# Shaping a nanobody against a DUF5615 protein

The target was a DUF5615 domain-containing protein from Nitrososphaerota, possibly just one domain of it.

Target sequence: MKKKYMTDAHLSGLAKELKAKGIDCETVHRRMRGNDDSSVKISDPEIVKFLSGKKGLTLITLDSELAEYCAQLHIPCIRVQDIVASYIDLSL

The site we will look at comprised the target's helical residues P45, V48, K49, S52, Y69, Q72 and L73, plus H74 in a loop. The binder was a 115-residue nanobody, numbered sequentially along its chain and not by an antibody scheme.

Starting nanobody: QVQLVESGGALVQPGGSLRLSCAASGFTLSGKIVRWYRQAPGKEREWVAGMYLKYDVTSYEDSVKGRFTISRDDARNTVYLQMNSLKPEDTAVYYCNVYRSYNYWGQGTQVTVSS

Modelled complex:
């Protein structure tokens, strides 16, 4: 199964960078609505419902509440803050 | 006082069906995420399915997809797990769970799938 990623709207720059590296990644707006117009918000429940119906799709988000809902429902999700903290892993 | 009570566990033949209930008292399930877990003898408790009641969003472990369905009855403050096409490997004690600062668990209901 080829892994695919979806970012929240605040991470459109990350999506562009990952795409440039050959990773299948788009914003929530691009994957769910077919455009990059973030002026119309997509609700957390809509995002979770969309993700629950897809195999091989992982959310990348800065939204801790959305990430928690995904975790409780065993929906693949990367909370960016956790990755950054793990990489830094400083005893200071 | 907060309580979760599972019921509906039984002995059934392979290919049979059961509906489990998870009834809550002391709080409202509406707006919560309710999860089903199961534990077979000698194994660790494993996640089976979950439902975010506010939005009717469900998620299932791969081995039960298409066979198990979560539903809800808000009037009875109850969540159900409909289990179809049961297999011997589904034999376990089934627990419902809600996280509210802590994980709240019921006492479990035994499901046995045997010839």

Every structure and binding change here came from a prediction, and none was measured. Each trial was compared with the parent sequence, the best design up to that point.

## Trial 1: L53->V

The L53->V variant, altered in the nanobody's CDR2, was predicted to bind far better and became the parent sequence. The starting design had no reliable placement on the target, and this one did. Yet V53 made no consistent contact, so contacts did not explain the gain. Perhaps the shorter, beta-branched side chain favored a useful loop shape.

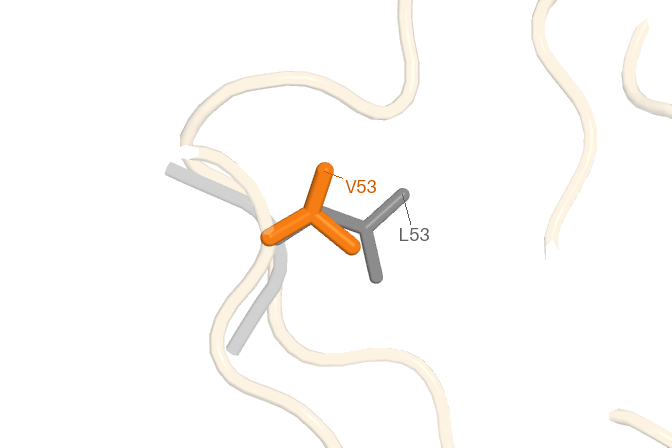
L53->V, with no target residue near enough to draw; close-ups show old side chains in gray, new ones in orange and target residues in blue. These views use one predicted model apiece and draw its polar contacts as dashes; the description keeps to bonds found in a majority of the models.

## Trial 2: R35->W and Y52->E

The predicted outcome of R35->W in CDR1 with Y52->E in CDR2 was a large loss, and both were dropped. R35 had rested against the target's Q72, and Y52 against its P45 and Y69. With a bulky ring at one position and an acid at the other, the nanobody no longer docked convincingly. We could not tell which swap was responsible.

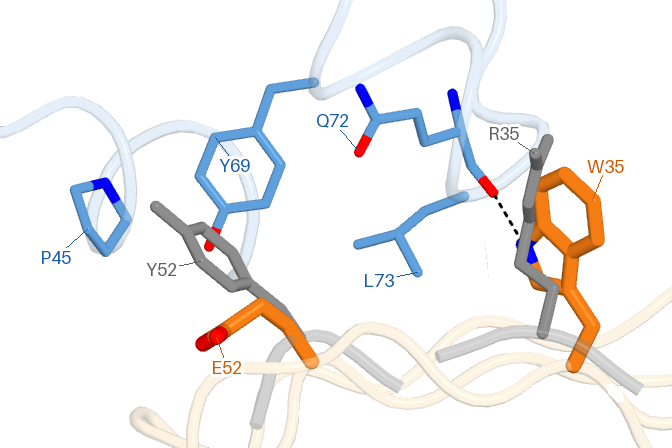
Y52->E and R35->W with target residues P45, Y69, Q72 and L73.

## Trial 3: G50->A and Y55->W

With G50->A and Y55->W in CDR2, expected binding stayed about the same, so the parent sequence stood. A50 sat against the target's L73, which glycine had only grazed. W55 spread beyond the target's P45 to D44, V48 and Y69.

Elsewhere, the binder's D56 gained a salt bridge to K49, its Y99 settled against Q72, and its Y52 traded P45 for L73. Meanwhile, binder R35 let go of Q72, and S59 of L73. These gains and losses may have cancelled.

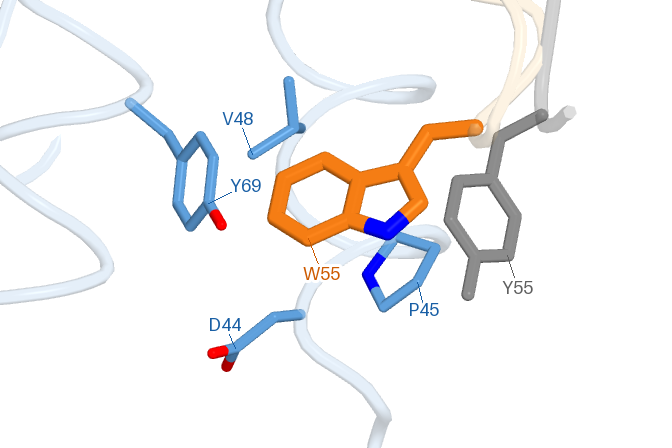
Y55->W with target residues D44, P45, V48 and Y69.

## Trial 4: I33->Y and R35->K

Introducing I33->Y and R35->K in CDR1 sharply lowered predicted binding, and neither was kept. I33 had nestled against the target's Y69, Q72 and L73, with R35 also meeting Q72. The variant had no dependable pose. Tyrosine might have crowded the patch, or lysine might have substituted poorly for arginine.

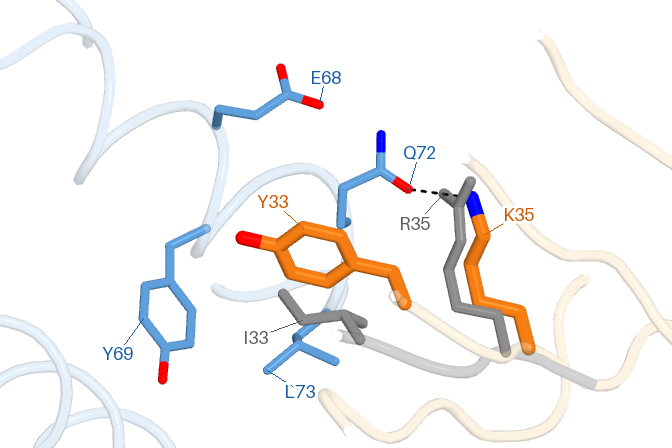
I33->Y and R35->K with target residues E68, Y69, Q72 and L73.

## Trial 5: I33->Q

The I33->Q variant showed far poorer predicted binding and was discarded. This swap alone left the nanobody without a credible docking position. The target's Y69 and L73 offered a greasy surface, which probably suited compact, nonpolar isoleucine better than a polar amide or the larger tyrosine tried before.

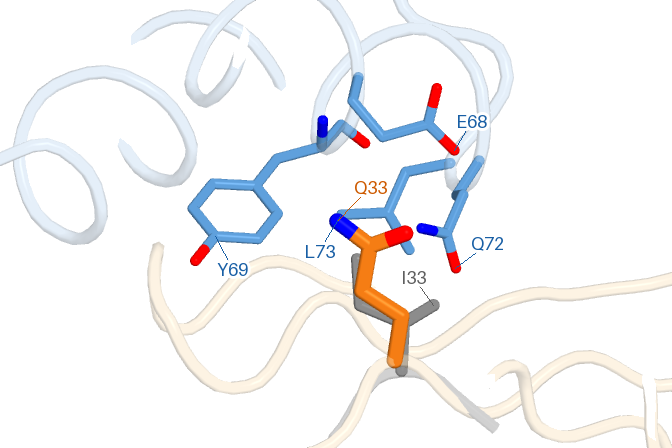
I33->Q, laid onto the earlier design's pose, with target residues E68, Y69, Q72 and L73.

## Trial 6: K32->E and V57->I

The variant with K32->E in CDR1 and V57->I in CDR2 was predicted to bind better, and both swaps were carried forward. Position 32 had no lasting target contact with either charge. I57, like valine, lay against the target's V48 and K49, while the binder's Y52 lost touch with P45. Isoleucine's extra carbon may have improved the fit, but the credit belonged to the pair.

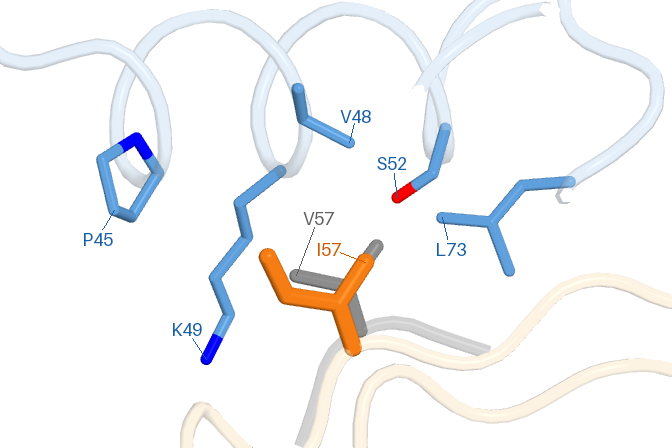
V57->I with target residues P45, V48, K49, S52 and L73.

## Trial 7: Y52->D

The computed outcome of Y52->D in CDR2 was an improvement, and it joined the parent sequence. Tyrosine had simply leaned on the target's Y69. Aspartate kept that contact and added a hydrogen bond to it, a likely source of the gain. Glutamate had featured in an earlier loss, but it was longer and came with another swap, so charge alone was no guide.

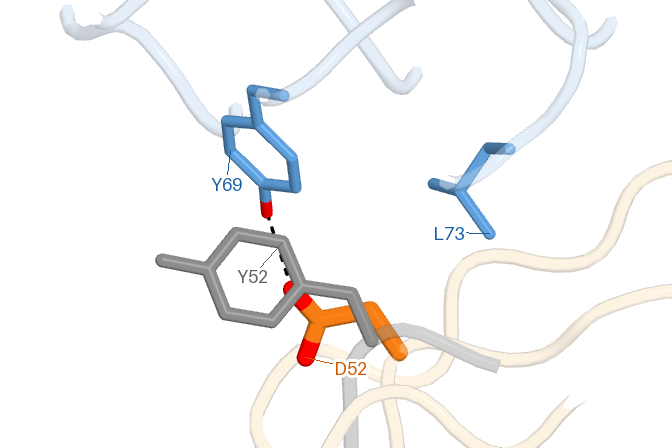
Y52->D with target residues Y69 and L73.

## Trial 8: Y99->F

With Y99->F in CDR3, the nanobody was expected to bind about as well, and Y99 stayed. Either ring only brushed the target's Q72, so the hydroxyl apparently contributed little.

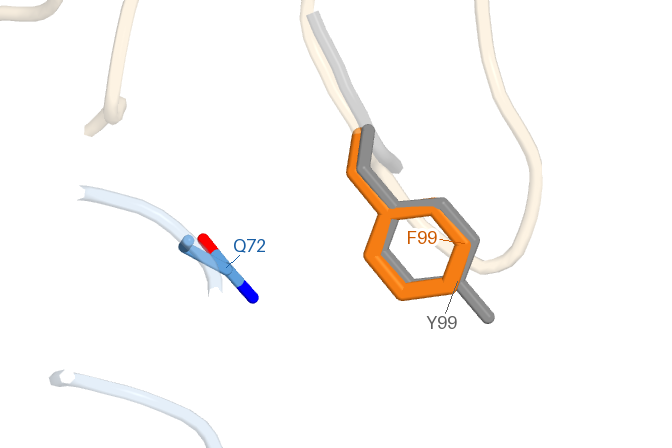
Y99->F with target residue Q72.

## Trial 9: Y55->K

Introducing Y55->K in CDR2 greatly reduced predicted binding, and the swap was rejected. Tyrosine had lain against the target's P45, whereas lysine left it and merely skimmed K49 and Y69. Aromatic faces pair well with proline rings, so losing that pairing probably hurt, as might bringing a positive charge near K49.

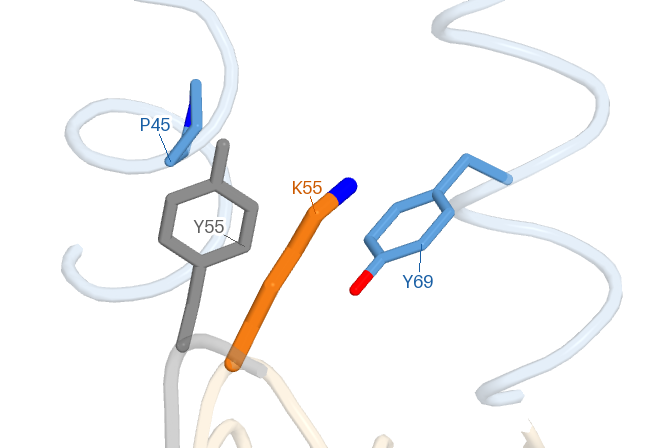
Y55->K with target residues P45 and Y69.

## Trial 10: D52->Y and I57->V

The variant with D52->Y and I57->V, both CDR2 reversions, showed much poorer predicted binding and was dropped. Y52 still met the target's Y69, but without the hydrogen bond. In the parent sequence, I57 reached the target's P45 as well as V48 and K49, and valine fell short of P45. The loss exceeded the gain from Y52->D alone, suggesting that isoleucine's reach mattered too.

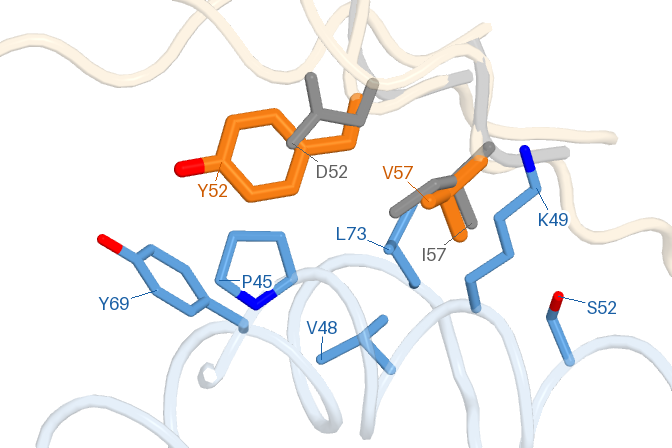
I57->V and D52->Y with target residues P45, V48, K49, S52, Y69 and L73.

## Trial 11: Y55->F

The Y55->F variant was predicted to bind about as well, leaving the parent sequence unchanged. Phenylalanine preserved the contact with the target's P45, which suggested that the ring mattered more than the hydroxyl.

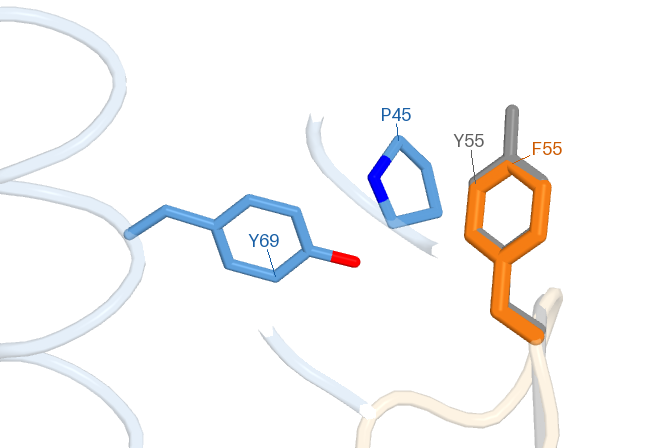
Y55->F with target residues P45 and Y69.

## Trial 12: D52->Y and T58->R

The modelled outcome of D52->Y with T58->R in CDR2 was a loss, and neither was retained. Y52 again touched the target's Y69 without a hydrogen bond. Position 58 stayed at the fringe of the target's S52, and the binder's framework W47 picked up a contact with L73. Losing aspartate could account for the decline, given trial 7, though arginine's own effect remained unknown.

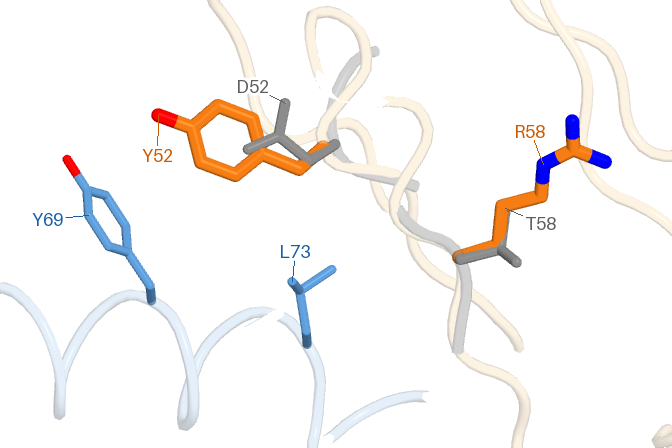
D52->Y and T58->R with target residues Y69 and L73.

## Trial 13: M51->Q

With M51->Q in CDR2, expected binding was weaker, so methionine stayed. Both side chains had only a glancing contact with the target's L73, which left the loss unexplained. Methionine may have helped support the loop.

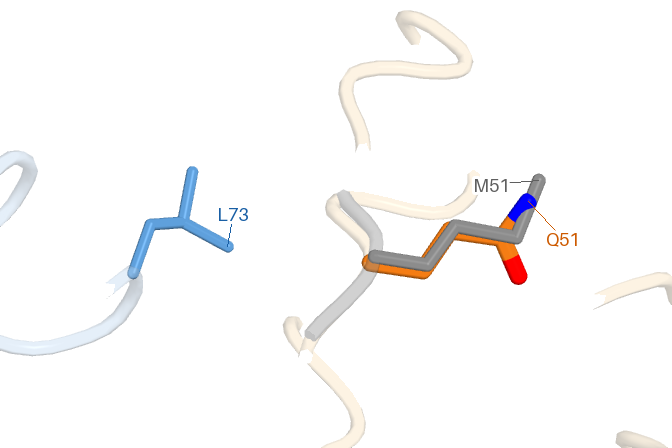
M51->Q with target residue L73.

## Trial 14: I57->S

Introducing I57->S in CDR2 lowered predicted binding drastically, and the swap was discarded. Isoleucine had spanned the target's P45, V48 and K49, while the serine variant found no reliable pose. A small polar side chain presumably could not cover the hydrocarbon surface of this helix, which even valine had covered less fully.

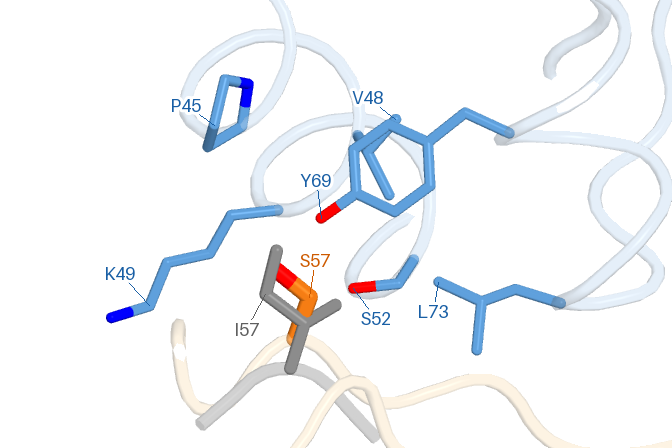
I57->S with target residues P45, V48, K49, S52, Y69 and L73.

## Trial 15: Y55->L and S59->L

The variant with Y55->L and S59->L in CDR2 showed far poorer predicted binding and was set aside. L55 still met the target's P45, though without an aromatic face. S59 had touched the target's L73 and hydrogen-bonded to its backbone. L59 gave up that bond while contacting S52, L73 and I75, and the binder's I57 slipped off P45. The wider nonpolar contact apparently did not compensate, but neither swap could be blamed alone.

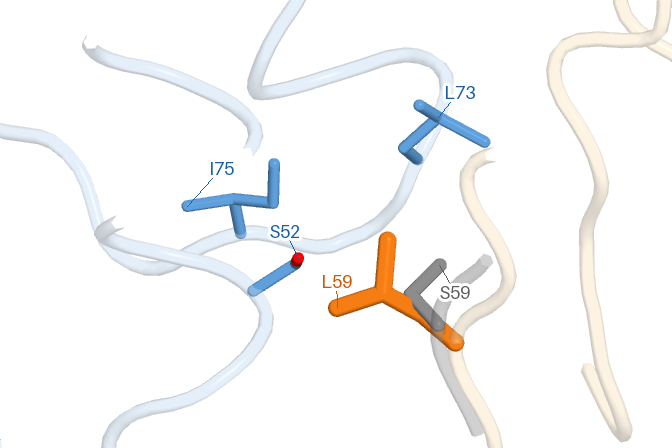
S59->L with target residues S52, L73 and I75.

## Trial 16: Y55->H

The Y55->H variant was predicted to bind about as well, and tyrosine remained. Histidine also lay against the target's P45, so even a smaller, more polar aromatic ring seemed sufficient.

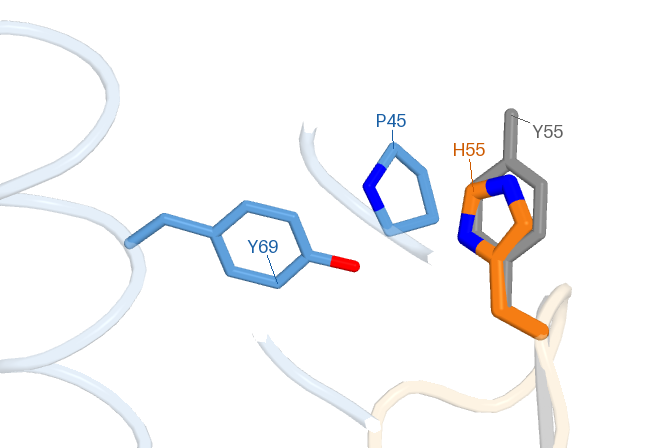
Y55->H with target residues P45 and Y69.

## Trial 17: T58->K

The computed outcome of T58->K in CDR2 was essentially no change, and the swap was not adopted. Threonine and lysine both just grazed the target's S52, consistent with a tolerant position at the edge of the interface.

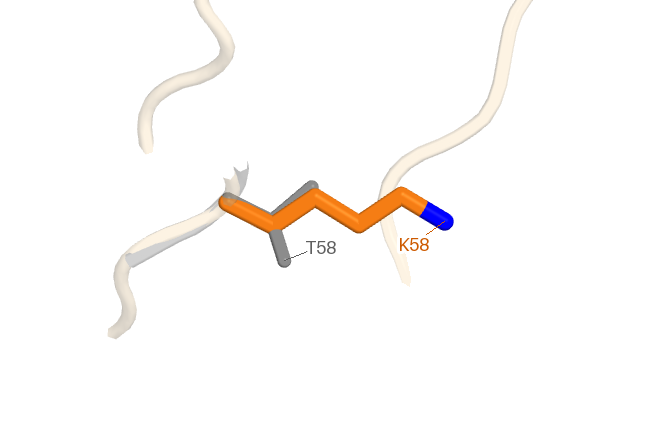
T58->K, with no target residue near enough to draw.

## What this target wants

The best design overall came from trial 7 and carried K32->E, Y52->D, L53->V and V57->I. It had a confidently modelled interface and was predicted to bind far better than the start.

Final nanobody: QVQLVESGGALVQPGGSLRLSCAASGFTLSGEIVRWYRQAPGKEREWVAGMDVKYDITSYEDSVKGRFTISRDDARNTVYLQMNSLKPEDTAVYYCNVYRSYNYWGQGTQVTVSS

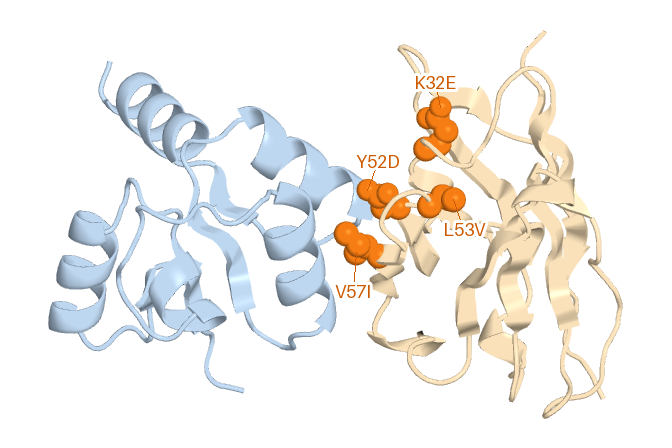
The final complex, with the target in pale blue, the binder in pale orange and side chains that differ from the start as orange spheres.

The predictions favored an interface carried mainly by CDR2, with help from CDR1. They favored branched, nonpolar isoleucine at binder position 33, against the target's Y69, Q72 and L73, and at 57, against its P45, V48 and K49. Binder position 55 appeared to need an aromatic ring over P45.

Among polar contacts, they favored the binder's D52, hydrogen-bonded to the target's Y69. Binder S59 bonded to the backbone of L73 and framework W47 rested against H74, though neither was tested alone. The predictions also favored V53 and M51 in the binder, perhaps for loop shape, while positions 58 and 99 tolerated the single swaps tried.

The swaps to avoid, by these predictions, were glutamine at 33 or 51, serine at 57, lysine at 55, and a return to tyrosine at 52. Broader contact alone brought no predicted benefit: this target seemed to reward well-fitted nonpolar side chains beside well-placed hydrogen bonds.